# Nanobody variants against methylmalonyl-CoA epimerase

The target was methylmalonyl-CoA epimerase from Chloroflexota: MGIEGLLKVGIAVKDLEEAKRLFGQVFGLASEGEDTYEPLSMRYSLSSLGNMLLELIQPTGPEGPIARFIKNHGEGLQHICFTVSDIEEVMKQLKQQGIEFVPESPFELDAAFGRAKFAFARPRAFNGVIVEFVEVVRPAA

The starting nanobody, numbered sequentially rather than by an antibody scheme, was: QVQLQESGGGLVQAGGSLRLSCAASGSNLGTYFVGWYRQAPGKQREFVAISFGGSRAYAGSVKGRFTISRDNAKNTVYLQMNSLEPEDTAVYYCNVASIYDDYWGQGTQVTVSA

This is the structural model for those sequences.
């Protein structure tokens, strides 16, 4: 089986503190965790929204995917992320349809929701939408 | 825009070591997935190693024998290959990729003789 659910939606913003205040005031969405992810030059805030996460993401410098997204498109919805049961099989099936991924093989790391494998589909395949796929290999306790 | 130059390949006896280098120019490697892939004659290109941030991952067939590293100041990525086996014979390719970019080197030949 392939797609298990929608894990999160990422929103690129220029000013994380201002965006957090707005979403908190308008929707009651409090920040439940924040961190900086230096490899991608980004800082982010997570809020629970039902059974999924809303991720507000600010660039921390002129490089990286969030900075490039804002330069090319302005602030807005940057990516969606699906959970999958077998990321290698999903990627194999989608590659057979001509869909390209980065990294080309899934990358495994520790995330807040457990040990996970991930890859991004290049947005050309999905009408310009960046789609992330995540398999949780070992859930957090 | 990014140009990749591999080096360090060659002929080596089984059990030996080689260190591959991939020098990048035209852009900073800091926000990219950086990795090594290889292709033996008549086979599909296969994953060897990848580095992203401070994290690294390896194909099962090379785990414990190969080490990927990077020197961001020199804009260079390395593959240290120890305990080489004839099955490691292939053209090795450096890859630098992001959601927007996908750059490949021209490859460097590694030949491991018995």
């Amino acid at each position: 089986m392939g797609i298990e659910g929608l894990l999160k939606v990422g929103i690129a913003v220029k000013d994380l503190e201002e965006a957090k205040r707005l979403f908190g005031q308008v929707f009651g969405l409090a920040s439940e965790g924040e961190d900086t992810y230096e490899p991608l030059s980004m800082r982010y805030s997570l809020s629970s929204l039902g059974n999924m996460l809303l991720e507000l993401i600010q660039p921390t410098g002129p490089e990286g995917p969030i900075a490039r997204f804002i330069k090319n498109h302005g602030e807005g919805l940057q990516h969606i992320c699906f959970t999958v049961s077998d990321i290698e099989e999903v990627m194999k099936q989608l590659k057979q349809q001509g869909i390209e991924f980065v990294p080309e093989s899934p990358f495994e790391l520790d995330a807040a929701f457990g040990r996970a494998k991930f890859a991004f589909a290049r947005p050309r395949a999905f009408n310009g939408v960046i789609v992330e796929f995540v398999e949780v290999v070992r859930p957090a306790a | 825009q990014v140009q990749l130059q591999e080096s360090g390949g060659g002929l080596v006896q089984a059990g030996g070591s080689l260190r591959l280098s991939c020098a990048a120019s035209g852009s900073n490697l800091g926000t990219y997935f950086v990795g090594w892939y290889r292709q033996a004659p008549g086979k599909q290109r296969e994953f060897v190693a990848i580095s992203f941030g401070g994290s690294r991952a390896y194909a099962g067939s090379v785990k414990g024998r190969f080490t990927i590293s990077r020197d961001n100041a020199k804009n260079t990525v390395y593959l240290q290959m120890n305990s080489l086996e004839p099955e490691d014979t292939a053209v090795y390719y450096c890859n630098v990729a992001s959601i927007y970019d996908d750059y490949w080197g021209q490859g460097t030949q590694v030949t491991v003789s018995a």

All structures and effects on binding described here were computed, so they are plausible estimates rather than measurements.

## 1. G30R and I99V

Together, G30R and I99V were predicted to strengthen binding. In CDR1, glycine had only grazed target P39, whereas arginine hydrogen-bonded to the target's S41 and its E38 and P39 backbone, and formed a salt bridge with its E63. In CDR3, the smaller valine lost target P123 but kept the other contacts of isoleucine. The arginine's polar network seemed the likelier source of the gain, although the edits were not separated. This variant became the parent sequence.

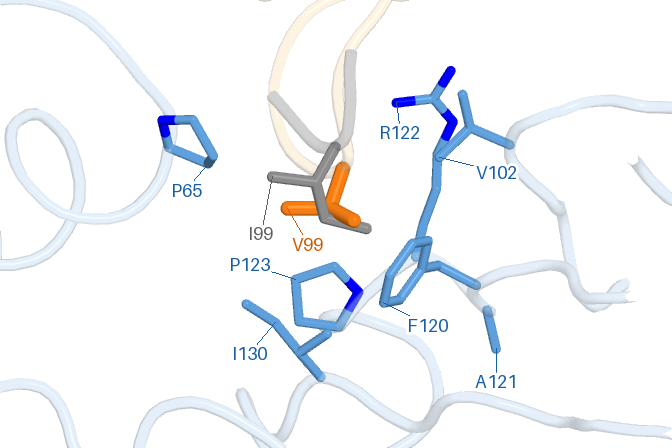
I99V, with the old side chain in gray, the new one in orange, and target residues including V102, F120, P123 and I130 in blue. The close-ups each come from a single predicted structure, whose polar contacts are dashed; the text follows the consensus of the predictions, so the two can differ.

## 2. G53L and S55G

The CDR2 edits G53L and S55G were predicted to be tolerated, leaving binding about the same. Leucine packed against target Y37, P39 and L40, where glycine had offered little, while position 55 gave up most of its contact with target F107. The gain and loss may have cancelled. The parent sequence stayed as it was.

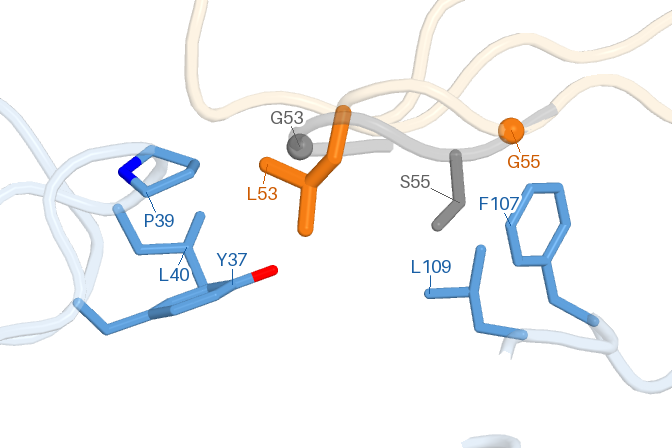
G53L and S55G beside target Y37, P39, L40 and F107.

## 3. F33S and A97L

With F33S and A97L, computed binding went down sharply. F33 in CDR1 had rested on a hydrophobic patch formed by target V102, P103, F118 and F120, and A97 in CDR3 had brushed target V102 and R122. The variant could not be placed reliably, so its new contacts were unknown. Losing the aromatic ring and crowding position 97 were both plausible causes.

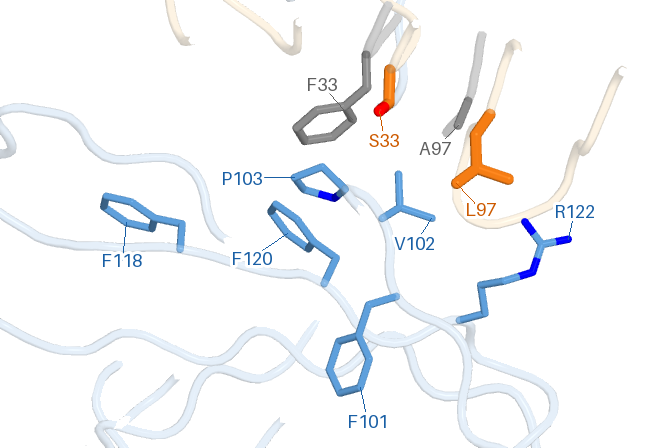
F33S and A97L with target V102, P103, F118, F120 and R122.

## 4. D101Q and D102P

D101Q and D102P, both in CDR3, were predicted to be severely damaging. Binder D101 had made a backbone hydrogen bond to target R122, and binder D102 a salt bridge with the same arginine. No dependable binding mode emerged. Proline may have distorted the loop, though the pair also removed negative charge near a basic side chain.

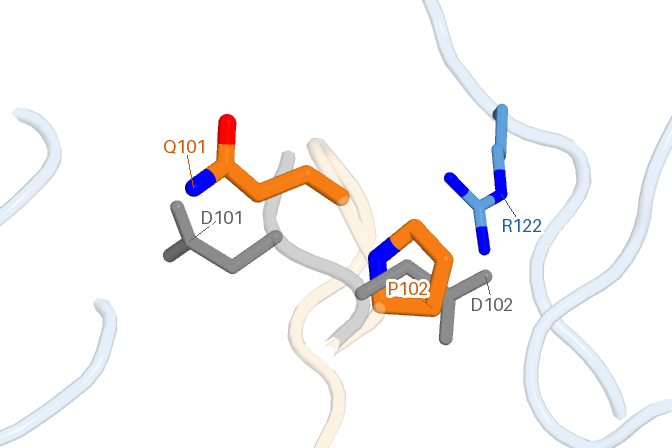
D101Q and D102P next to target R122.

## 5. I50N and Y100S

Predicted affinity decreased with I50N and Y100S. I50 in CDR2 had packed against target P103 and F107, but asparagine only skimmed the target from P103 to S105. Y100 in CDR3 had hydrogen-bonded to target H73 and lain against P123 and I130, while serine found no lasting partner. Both edits removed nonpolar surface from hydrophobic contacts, so either could have been responsible.

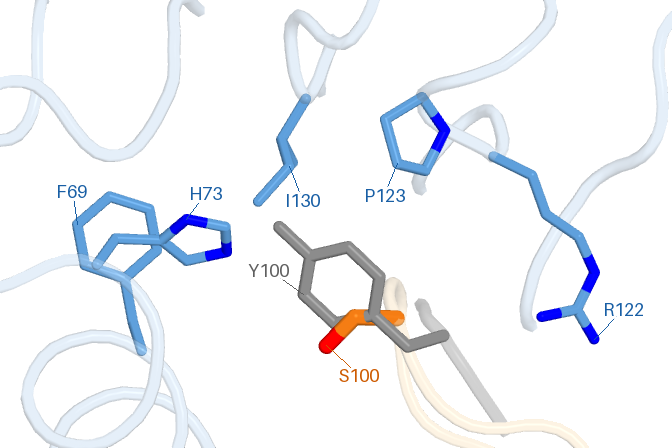
Y100S with target F69, H73, P123 and I130.

## 6. R30L and F33V

The CDR1 pair R30L and F33V was computed to be strongly unfavorable. Leucine could make none of the arginine's hydrogen bonds or its salt bridge, and scarcely reached target P39. Valine still met target V102 and P103 but fell short of F118 and F120, which suggested that position 33 needed reach as well as hydrophobicity.

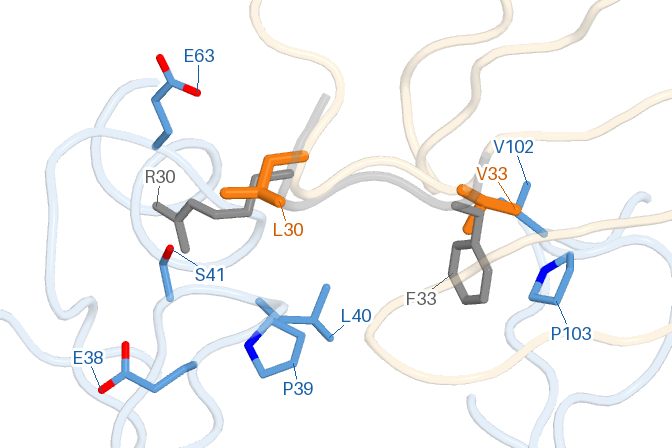
R30L and F33V with target E38, P39, S41, E63, V102 and P103.

## 7. Y32F and F33L

Y32F and F33L were predicted to weaken binding. Either ring at CDR1 position 32 leaned on target R68. Leucine at 33, like valine before it, lost target F118 and F120, and binder V99 again came away from target V102. Since the packing at 32 survived, F33L was the more likely cause.

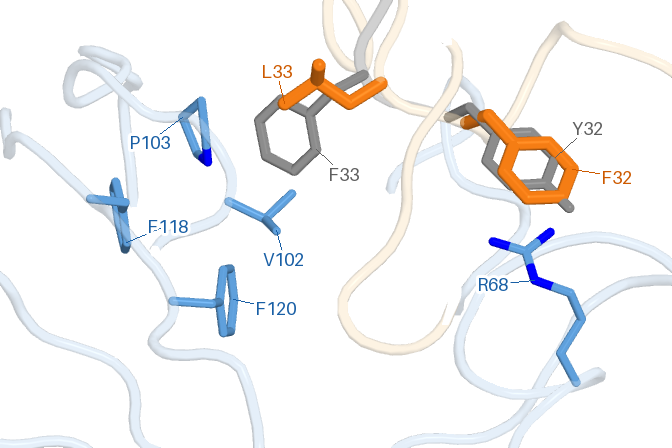
Y32F and F33L with target R68, V102, P103, F118 and F120.

## 8. A57Q and D102N

With A57Q and D102N, computed binding went up. In CDR2, glutamine kept alanine's contact with target F107 and extended to E108, packing against it and hydrogen-bonding to its backbone. In CDR3, asparagine stayed against target R122 without the salt bridge, so that ion pair appeared dispensable. Glutamine's length and amide tip offered a reasonable explanation for the gain. Both edits entered the parent sequence.

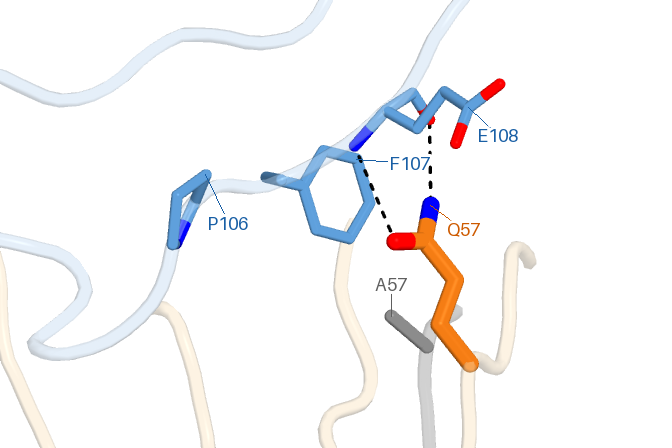
A57Q beside target P106, F107 and E108.

## 9. F33L and Y100F

Combining F33L with Y100F was predicted to weaken binding greatly. F33 had touched target V102, P103, F107 and F118, of which leucine retained only P103. The ring at binder position 100 shifted from target P65 and R68 toward H73 and P123, and its backbone hydrogen bond to target R122 disappeared. The penalty exceeded that of the earlier F33L variant, hinting at a cost from Y100F, although the parent sequence also differed.

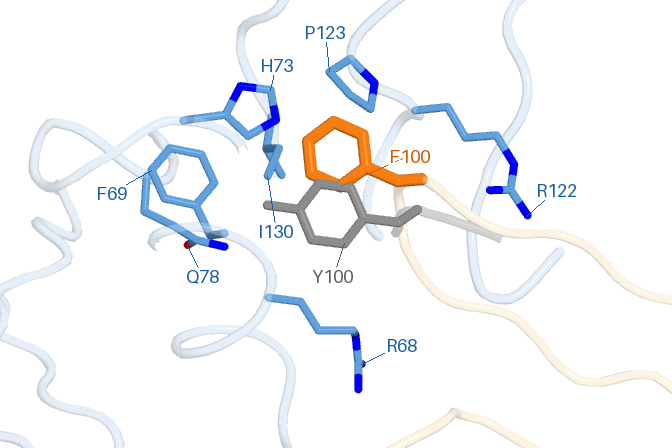
Y100F among target R68, H73, R122, P123 and I130.

## 10. R30N and F33I

Predicted affinity decreased steeply with R30N and F33I. Asparagine, though polar, was presumably too short to replace arginine's hydrogen bonds to target E38 and S41, and it had no charge to pair with E63. Isoleucine kept only target P103 from the hydrophobic patch, another aliphatic side chain that covered less than the phenyl ring.

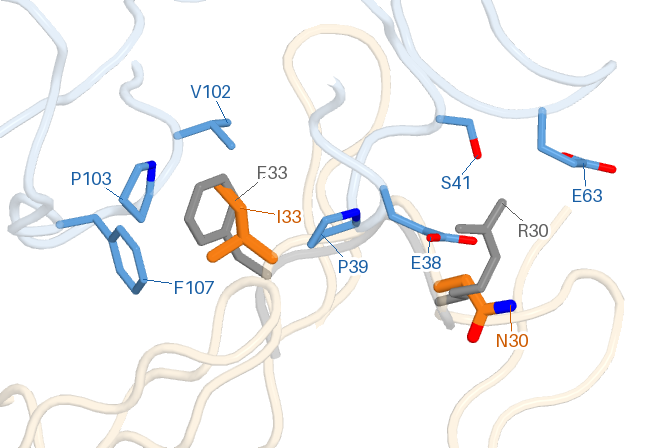
R30N and F33I with target E38, S41, E63, V102, P103 and F107.

## 11. R30L and Q57Y

R30L and Q57Y were predicted to be highly damaging. They removed the arginine that engaged target E38, S41 and E63, along with the glutamine that bonded to the backbone of target E108. The modelled complex was too uncertain to show what either replacement did, or how much each contributed.

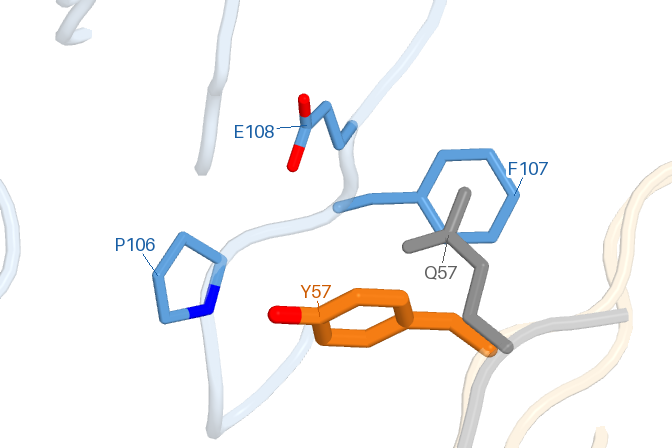
Q57Y near target P106, F107 and E108.

## 12. Q57I and N102E

For Q57I with N102E, computed binding went down markedly. Isoleucine held on to target F107 but lost both the packing and the hydrogen bond at E108. Glutamate restored a salt bridge with target R122, while binder Y100 lost its backbone bond to that arginine and binder F33 lost target F118. The recovered ion pair evidently did not make up for the other changes.

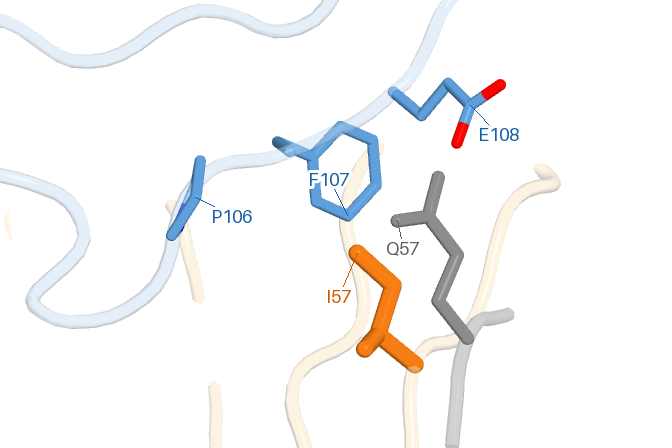
Q57I alongside target P106, F107 and E108.

## 13. F52P and S98T

F52P and S98T left predicted affinity essentially unchanged. In CDR2, proline retained target F107 but gave up the ring's contacts with target Y37, P39 and L40. Threonine at CDR3 position 98 remained as peripheral as serine. Other contacts came and went, and did not clearly explain why losing a large ring was tolerated. Neither edit was kept.

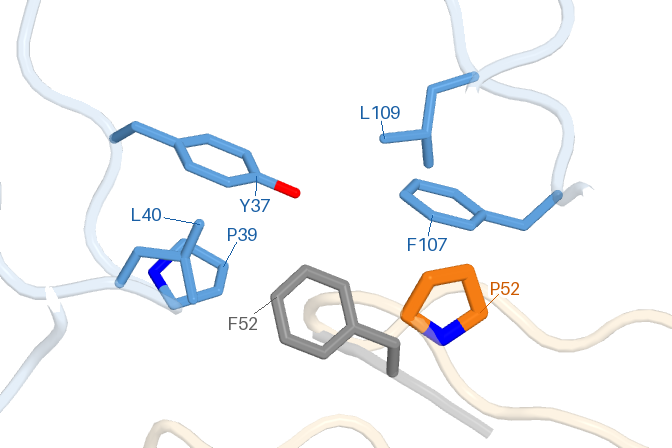
F52P with target Y37, P39, L40 and F107.

## 14. S98R and V99I

The CDR3 pair S98R and V99I was computed to be unfavorable. Where serine had made little contact, arginine placed a positive charge close to target R68. Isoleucine regained target P123 but lacked valine's backbone hydrogen bond to R122, and binder N28 and R30 lost hydrogen bonds too. Charge repulsion was a likely contributor, though the return to isoleucine could not be excluded.

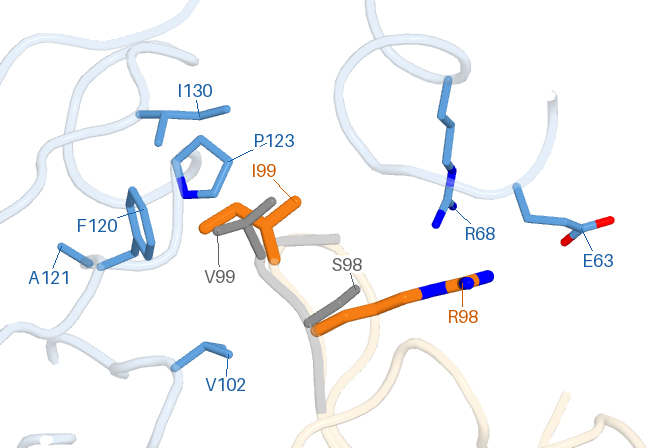
S98R and V99I with target R68, F120, P123 and I130.

## 15. R56T and A97E

R56T and A97E were predicted to be advantageous. Glutamate preserved alanine's packing against target V102 and added a salt bridge with R122, suiting a spot where a nonpolar residue adjoined a basic one. CDR2 position 56 went from no stable contact to a glancing one with target F107. Binder T31 also gained hydrogen bonds to target G64 and R68. The contacts pointed toward A97E without isolating it, and both edits joined the parent sequence.

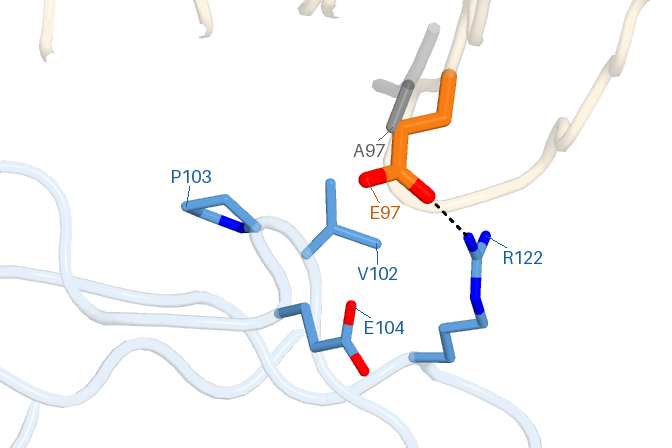
A97E with target V102, P103, E104 and R122.

## 16. F52M and S55R

Predicted affinity decreased with the CDR2 edits F52M and S55R. Methionine kept target L40 and F107 but lost F118. Arginine, like serine, lay against target F107, and it added a salt bridge with D110 while coming close to R115. Repulsion from that target arginine, the reduced packing at 52, or both may have outweighed the new ion pair.

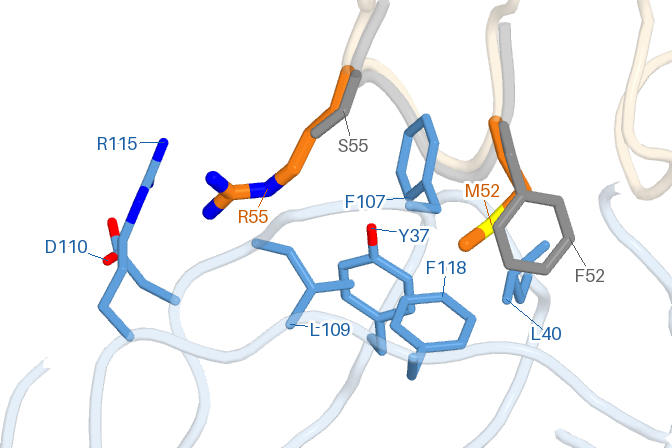
F52M and S55R with target L40, F107, D110, R115 and F118.

## 17. E97I and Y100F

E97I and Y100F were predicted to weaken binding substantially. Isoleucine packed against target V102 and R122 but could not form glutamate's salt bridge. Without its hydroxyl, the ring at binder position 100 lost the hydrogen bond to target H73 and moved from P123 and I130 to R68 and F69. Nonpolar packing apparently could not replace these polar interactions, and the parent sequence was retained.

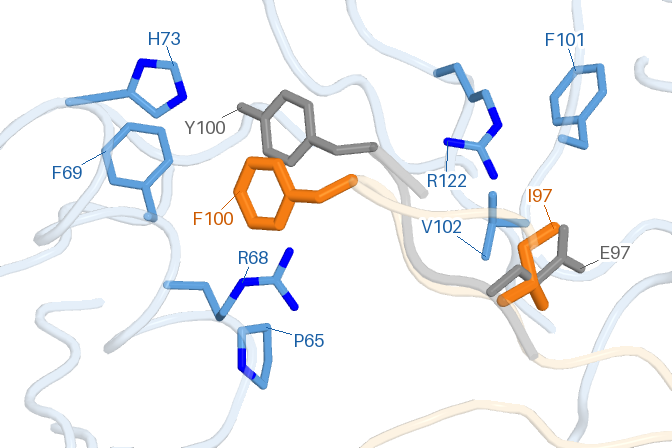
E97I and Y100F with target R68, F69, H73, V102 and R122.

## The final design and what the predictions favor

The best design came from variant 15: QVQLQESGGGLVQAGGSLRLSCAASGSNLRTYFVGWYRQAPGKQREFVAISFGGSTQYAGSVKGRFTISRDNAKNTVYLQMNSLEPEDTAVYYCNVESVYDNYWGQGTQVTVSA

It carried G30R, R56T, A57Q, A97E, I99V and D102N. Its interface was modelled with confidence, and its predicted binding was far stronger than that of the starting nanobody.

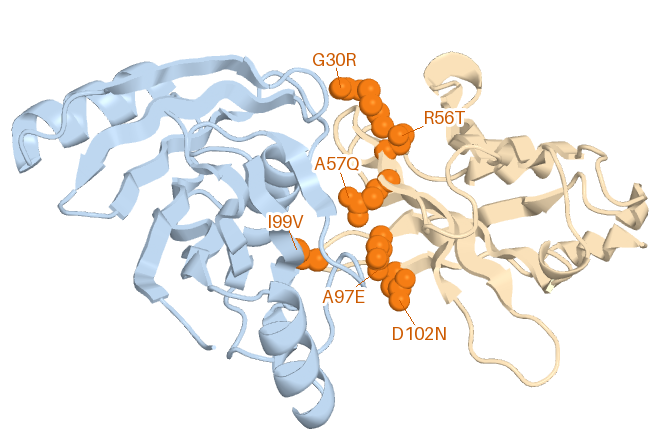
The whole final complex, with the target in pale blue, the binder in pale orange, and side chains that differ from the start as orange spheres.

The predictions favored a hydrophobic center built on phenylalanine at binder position 33, against target V102, P103 and F118. Every variant that replaced it lost computed binding, although each also carried a second edit. Binder I50 extended this surface over target P103 and F107, and binder V99 over target F120 and I130. Tyrosine was preferred at binder position 100, where it could both pack and hydrogen-bond to target H73.

Around that center, the predictions favored long polar side chains with specific partners: arginine at binder position 30 for target E63, S41 and the nearby backbone, glutamine at 57 for the backbone around target F107, and glutamate at 97 for target R122. The CDR3 backbone also held that arginine, while neutral asparagine sufficed at binder position 102. Binder positions 52, 53 and 55 accepted some edits, but with no predicted gain.

With the caution that edits always came in pairs, the predictions argued against smaller or aliphatic residues at binder position 33, shorter uncharged ones at 30, hydrophobic replacements at 57 and 97, and proline at 102. They also disfavored arginine at 98 or 55, where it approached the target's own positive charges at R68 and R115.